# Redesigning a minibinder against the Eaf protein of a Salmonella phage

The surface this binder covered on Eaf, a Salmonella phage protein, combined short strands and a loop with two helical regions. It offered exposed backbone for hydrogen bonding, aromatic rings to rest against, and several acidic side chains.

Target sequence: MSNIDKLNDHELVDLKRDIERELKRRAEGPKITTYYVVSCITDAQHFTDMDCALRCLKRVTEDLMEWVAESPENRDYVNRCTGIVGAKLQVEEMNLDHFNMCVAEKYFDDICYPPETAQ

Starting binder, 94 residues: GSLPNARPITVNVNLKVEDPNEVEDVSVRVLNSDAELVEVQELQVGKKLFAQVTLLVDEETADKQVYKLEVDVDGEKYEARFLAKDQFVTAKKQ

Predicted structure:
Amino acid sequence: MSNIDKLNDHELVDLKRDIERELKRRAEGPKITTYYVVSCITDAQHFTDMDCALRCLKRVTEDLMEWVAESPENRDYVNRCTGIVGAKLQVEEMNLDHFNMCVAEKYFDDICYPPETAQ
Amino acid sequence: GSLPNARPITVNVNLKVEDPNEVEDVSVRVLNSDAELVEVQELQVGKKLFAQVTLLVDEETADKQVYKLEVDVDGEKYEARFLAKDQFVTAKKQ
Repeated sequence: MSNIDKLNDHELVDLKRDIERELKRRAEGPKITTYYVVSCITDAQHFTDMDCALRCLKRVTEDLMEWVAESPENRDYVNRCTGIVGAKLQVEEMNLDHFNMCVAEKYFDDICYPPETAQ
Repeated sequence: GSLPNARPITVNVNLKVEDPNEVEDVSVRVLNSDAELVEVQELQVGKKLFAQVTLLVDEETADKQVYKLEVDVDGEKYEARFLAKDQFVTAKKQ
């Protein structure tokens, strides 16, 4: 319990700053960031960079087309699916601390989809 | 097992093998200390082979973790990294 009338001017300025900082922290809530997920019926990959995710989306779509063309067994599997068959790109949210752990643990797949040379 | 608030999660690990019929042995080890391996089932979908892996995880920490598996396919070692909510992951060469 503090006696506010016993604080000098410097202490009052510091207290005000501390109060404002805490109120700002409460108003902002936990820090959230976003990442990207490319998925299909047999795969999912996760990205920090949208361009990497878009390159993955293209390749996964092409791979699905090839896979369906390879054999009657693969085509029959697709015909029995009751969900989303094609590739999709989704944006997800994550707590920033968890995101940083994911980066450190090499969870994200960005390195697998580098920019192509000269298009 | 030893986790007081255990929750089961299941992930499908794409082994990316050329010929599923040539695979003899698949084994899985959980690298996280706060997760227990419950079950591994091999699942063949067309010409793709998956390891369907079920873990018991700590419910209180699951949404704050990256889970890691070591997958051995006929002596070749791979790793898979995933979140509790992920349904699919690809095994990658170490």

All structures and outcomes described here were computed, not measured in an experiment.

At the start, binder F88 lay against target I41, T42 and D43, with binder F50 also touching T42. Binder V45 met target W67 and Y77 in one helical region, while binder V66, R81 and L83 gathered around target Y107 next to the other. Each trial changed the working design, meaning the best one found so far.

## Trial 1: D63E and F88Q

The pair D63E and F88Q was predicted to boost binding. On binder strand 7, phenylalanine had simply rested against the target. Glutamine hydrogen-bonded to the backbone of target C40 and D43 and lay against D43 and A44, which suggests that an amide suited this exposed backbone better than a ring. The loop change D63E gave up a backbone hydrogen bond to target H98. Both changes entered the working design, their separate effects unknown.

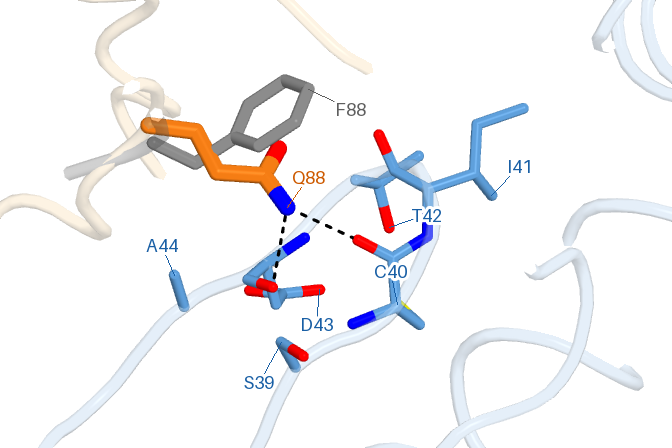
F88Q beside target S39 to A44, with the old side chain in gray, the new one in orange and target residues in blue. These views use one predicted model apiece and draw its polar contacts as dashes; the text follows the consensus of the predictions, so the two can differ.

## Trial 2: F50L, F82Y and Q88F

With F50L, F82Y and Q88F, computed binding probably went down. Restoring phenylalanine at binder position 88 removed the hydrogen bonds to the target backbone, and the smaller leucine on strand 4 hardly reached target T42. Binder position 82 only grazed target Y107 with either ring. The changes were dropped.

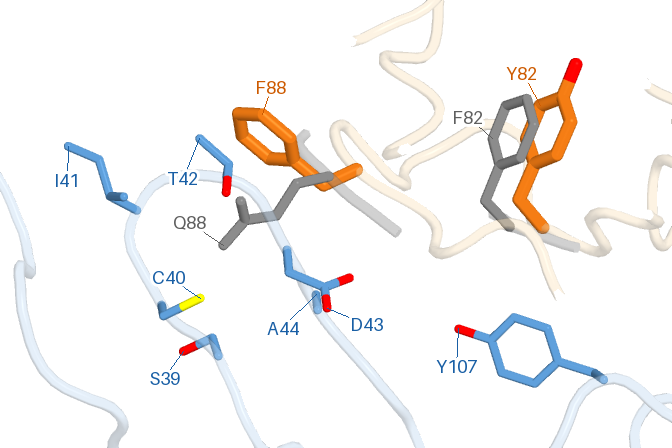
Q88F and F82Y with target S39 to A44 and Y107.

## Trial 3: Q65I and R81W

After Q65I and R81W, predicted affinity fell sharply, and neither was kept. Binder loop position 65 remained at the fringe, near target M101. On strand 6, tryptophan preserved arginine's hydrogen bond to the backbone of target E105 and its contact with K106, while also meeting Y107. These contacts do not explain so large a drop, though losing a positive charge near an acidic residue may have mattered.

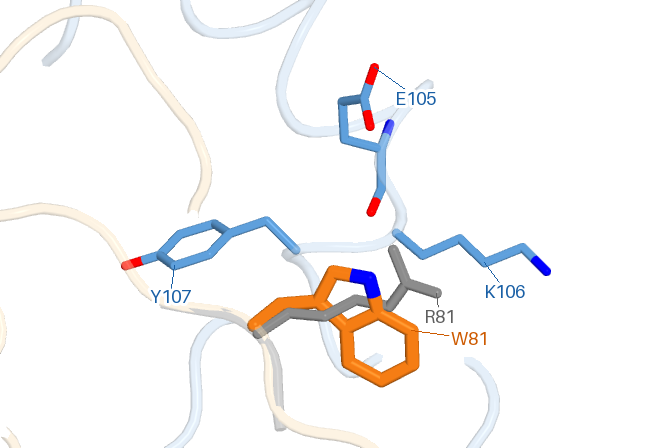
R81W next to target E105, K106 and Y107.

## Trial 4: V45Y and F50N

The design carrying V45Y and F50N came out far behind in the prediction. Valine on binder strand 3 had nestled against target W67 and Y77 and made a backbone hydrogen bond to W67. Tyrosine held no lasting contact, and asparagine at binder position 50 lost target T42. Too much bulk at one site or too little hydrophobic surface at the other could have been responsible. The working design stood.

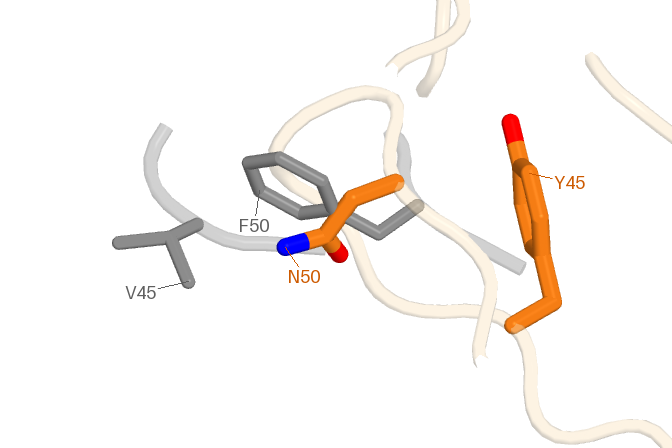
V45Y and F50N, with the old binder overlaid on the new pose and no target residue near enough to draw.

## Trial 5: K47R and Q88D

K47R together with Q88D was expected to reduce affinity greatly. The binder's loop lysine had leaned on target E70, which arginine only brushed. Aspartate on strand 7 touched target T42 but lost glutamine's bonds to the backbone of C40 and D43. Being shorter, lacking a side-chain donor and sharing the charge of target D43, it was plausibly a poor substitute. Both changes were discarded.

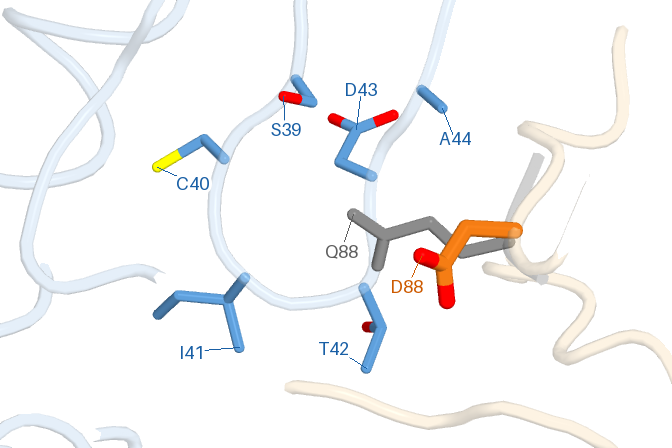
Q88D alongside target S39 to A44.

## Trial 6: F50E and D86S

Once F50E and D86S were made, computed binding went down steeply, so the working design stayed as it was. Glutamate did not maintain phenylalanine's contact with target T42, and the binder's new loop serine lost the hydrogen bond that aspartate had made to target Y107. The whole pose shifted, perhaps because two separate supports had gone at once.

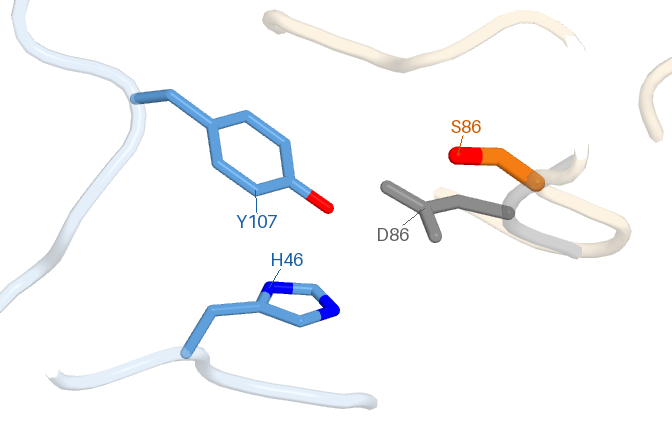
D86S with target H46 and Y107.

## Trial 7: N14P and K92E

Introducing N14P and K92E was predicted to diminish binding severely. On binder strand 1, asparagine had hydrogen-bonded to target D43 and the backbone of T42, whereas proline, which cannot donate a hydrogen bond, merely touched D43. Binder K92 had formed a salt bridge with target D109 and contacted C112. Glutamate there put two negative charges side by side. Either change could account for the loss, and both were left behind.

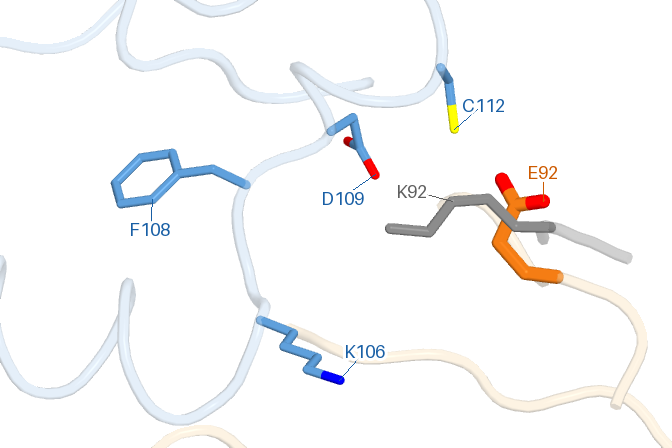
K92E near target K106, F108, D109 and C112.

## Trial 8: F50K and K92Y

F50K and K92Y put the design far behind in the prediction and were rejected. The binder could not be placed reliably, so its new contacts are unknown. The changes removed the ring that had covered target T42 and the positive charge that had paired with target D109, either of which may have helped hold it in place.

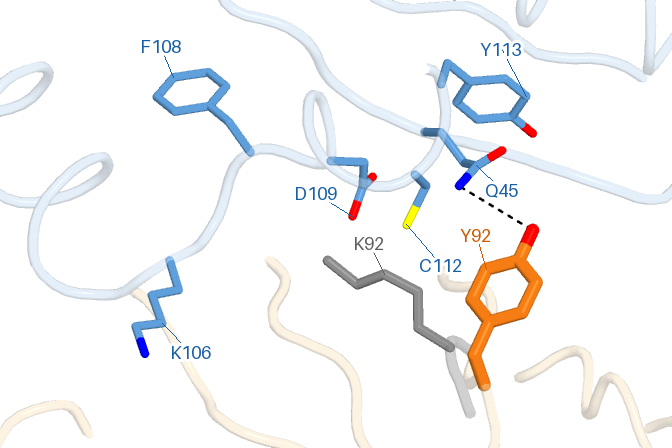
K92Y with target Q45, K106, F108, D109, C112 and Y113.

## Trial 9: K48N and V66Y

With K48N and V66Y, predicted affinity fell a long way, and again no trustworthy pose emerged. Binder K48 on strand 4 had lain against target T42 and W67, while binder V66 sat in a loop among target M101, C102, E105 and Y107. Asparagine may have been too short or tyrosine too large, but there were no reliable contacts to check. Neither change was retained.

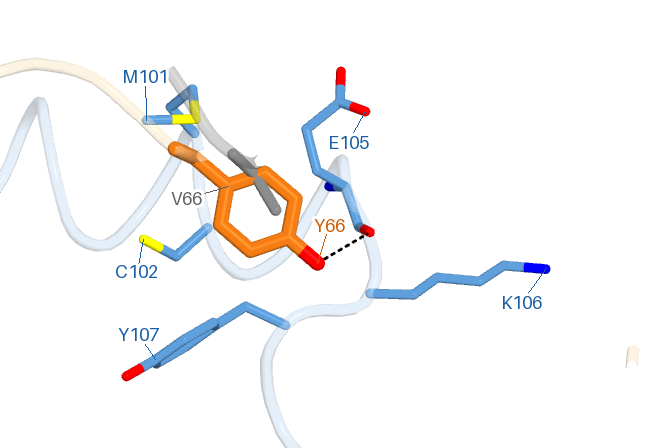
V66Y with target M101, C102, E105, K106 and Y107.

## Trial 10: V45L, K47N and F50Y

The combination of V45L, K47N and F50Y left computed binding essentially unchanged. Leucine kept contact with target Y77 but lost W67. Asparagine traded contact with target E70 for hydrogen bonds to target W67 and N74, and tyrosine bonded to the backbone of target T42. Gains and losses may have cancelled, and binder position 50 seemed to tolerate another aromatic ring. The set was not adopted.

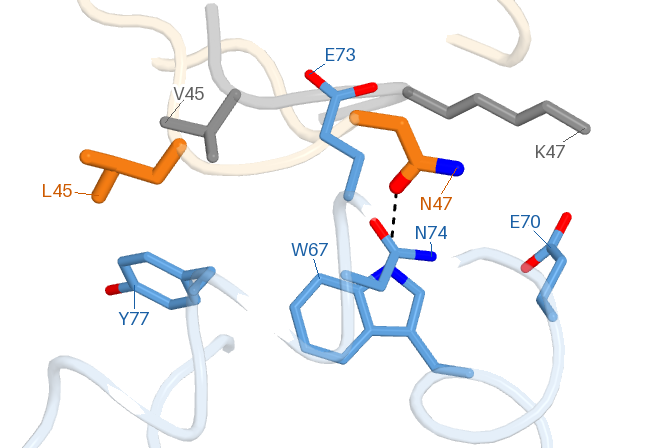
K47N and V45L with target W67, E70, E73, N74 and Y77, the old binder superimposed on the new pose.

## Trial 11: I9V and N14K

I9V and N14K were expected to reduce affinity and were set aside. Both lay on binder strand 1, where position 9 had no stable target contact before or after. Lysine replaced asparagine's hydrogen bonds with a salt bridge to target D43, but binder K16 lost its own bridge to that residue. The new lysine may therefore have displaced an existing partner while sacrificing the bond to the backbone of target T42.

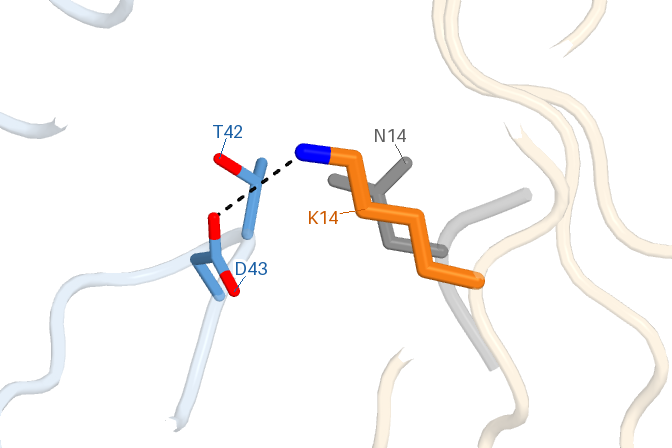
N14K beside target T42 and D43.

## Trial 12: V45I and L69V

With V45I and L69V in place, predicted affinity rose slightly, and both joined the working design. The contacts offer no clear reason: isoleucine lost valine's hold on target W67 and Y77, and position 69 on binder strand 5 stayed off the interface. Elsewhere, binder K48 gained a hydrogen bond to target N74, and binder E63 and Q65 gained backbone hydrogen bonds to target H98, though other contacts disappeared.

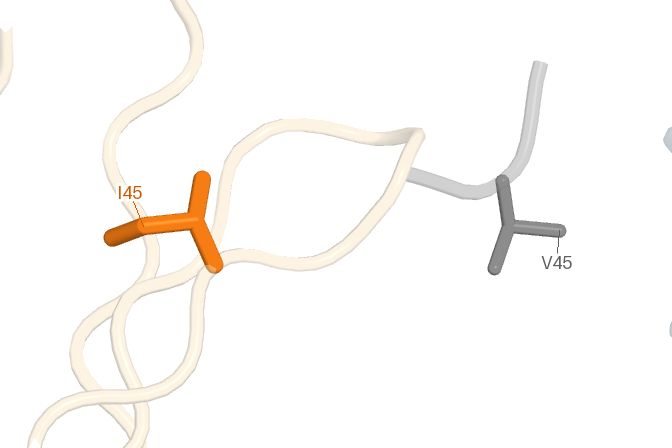
V45I, with the old binder laid over the new pose and no target residue within drawing range.

## Trial 13: D74N and K85E

The binder loop changes D74N and K85E came out slightly behind in the prediction. Position 74 had no persistent target contact in either form. Binder K85 had hydrogen-bonded to target Y35, and glutamate lost that bond without finding another, a plausible source of the small cost. The pair was not carried forward.

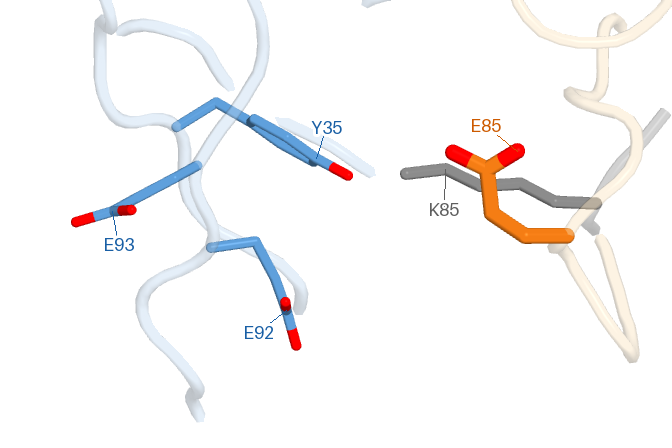
K85E with target Y35, E92 and E93.

## Trial 14: G1S and N14K

When G1S and N14K were introduced, computed binding went down a little. The binder's first residue stayed clear of the target. Lysine again exchanged the bond to the backbone of target T42 for a salt bridge with D43, and binder K16 again lost its bridge. Binder Q88 also lost its bond to the backbone of target C40. The working design was unchanged.

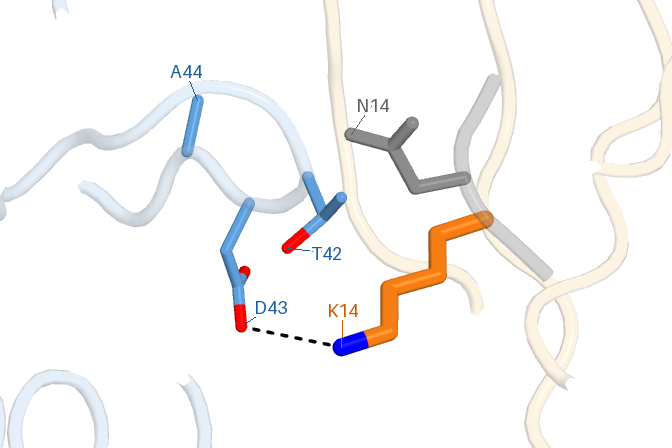
N14K with target T42, D43 and A44.

## Trial 15: S2L, I9V and N14K

Together, S2L, I9V and N14K were predicted to diminish binding, and none was kept. Binder positions 2 and 9 made no lasting target contact, while the lysine repeated its exchange, with the same losses at binder K16 and Q88. N14K was never tested alone, but its recurring pattern suggests that a new salt bridge can cost more than it brings.

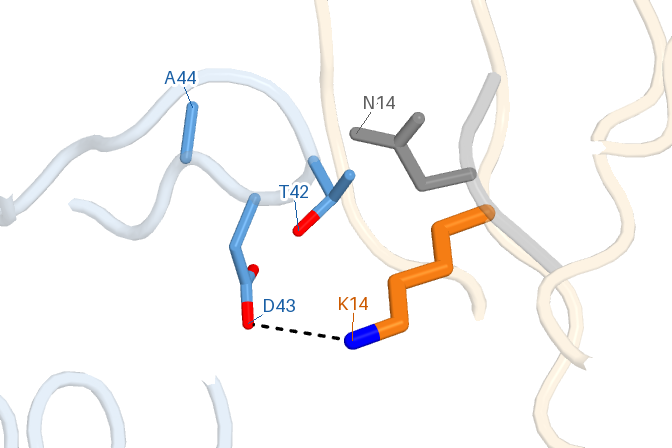
N14K shown near target T42 through A44.

## Trial 16: E24D, Q52D and D74N

E24D, Q52D and D74N were expected to enhance affinity, and all three entered the working design. None of these binder positions, 52 on strand 4 and the others in loops, held a target contact before or after, so direct contacts do not explain the gain. Binder I45 now lay against target W67 and E73 and made a backbone hydrogen bond to W67, while some polar contacts elsewhere were lost. An indirect effect on how the binder sat is possible.

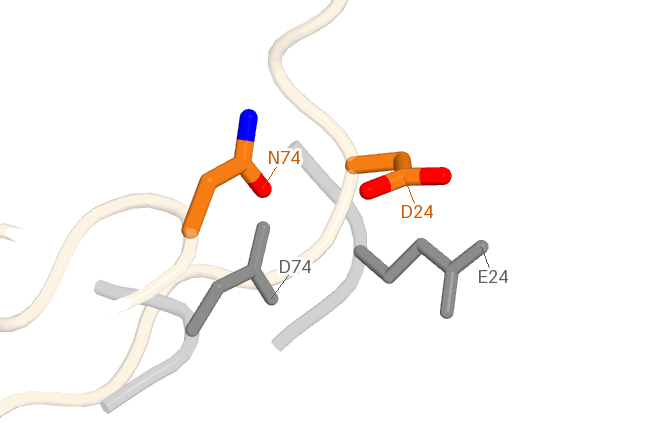
E24D and D74N on the binder, with no target residue close enough to show.

## Trial 17: A6S, E63D and Q88F

For the design with A6S, E63D and Q88F, predicted affinity fell heavily. Binder position 6 was off the interface, and position 63 only skimmed target H98 with either acid. Phenylalanine lost glutamine's bonds to the backbone of target C40 and D43 and made only glancing contact, while binder I45 let go of target W67. Q88F seems the likeliest cause, although it was not isolated. All three were dropped.

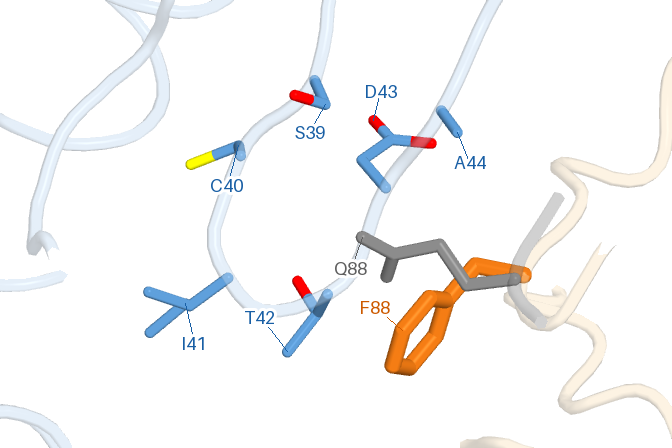
Q88F next to target S39 to A44.

## Trial 18: S27K and K64D

S27K and K64D came out about level with the working design in the prediction and were not adopted. Position 27 on binder strand 2 remained away from the target, and loop position 64 just brushed target M101 with either charge. That fits the idea that these side chains contributed little to the interface.

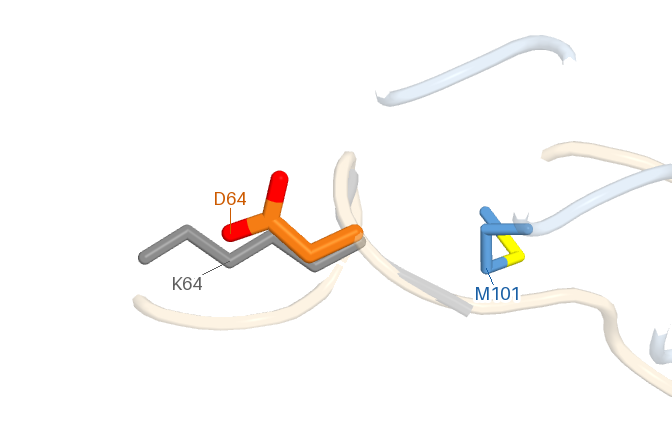
K64D near target M101.

## The final design

The best design overall came from trial 16 and was far ahead of the start in predicted binding, with a confidently modelled interface. It carried E24D, V45I, Q52D, D63E, L69V, D74N and F88Q.

Final sequence: GSLPNARPITVNVNLKVEDPNEVDDVSVRVLNSDAELVEVQELQIGKKLFADVTLLVDEETAEKQVYKVEVDVNGEKYEARFLAKDQQVTAKKQ

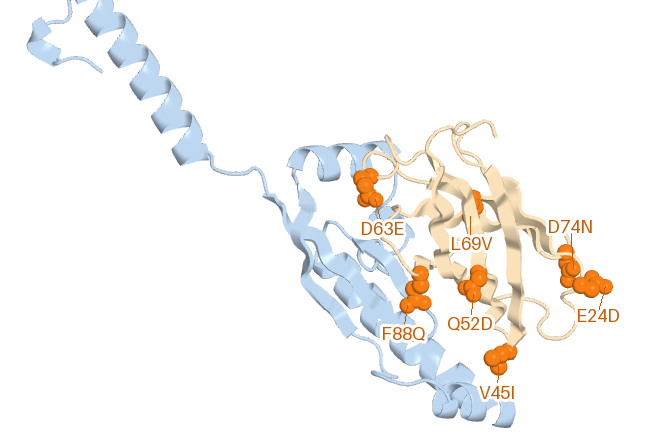
The whole final complex, with the target in pale blue, the binder in pale orange and side chains that differ from the start as orange spheres.

## What this target wants from a binder

Because every trial combined changes, preferences at single positions are inferences. Along target C40 to A44, the predictions favored neutral amides: glutamine at binder position 88 to bond with the backbone, and asparagine at 14 beside target T42. Binder T90 added hydrogen bonds to target D43 and A44 in the final model.

For packing, they favored an aromatic ring at binder position 50, against target T42 and Y77, and a medium-sized aliphatic side chain at 45, by target W67 and Y77. The best design also kept a small valine at 66, beside target C102 and Y107.

Around these, the favored binder kept K16 and K48 paired with target D63, K47 with target E70, R81 bonded to the backbone of target E105, and K92 near target Q45 and D109. Binder K85 and D86 supplied hydrogen bonds to target Y35 and Y107, respectively.

The predictions disfavored binders with phenylalanine or aspartate at 88, proline or lysine at 14, or a non-aromatic residue at 50. Designs with bulky rings at 45, 66, 81 or 92, or an acid facing target D109, also fell far behind in computed binding.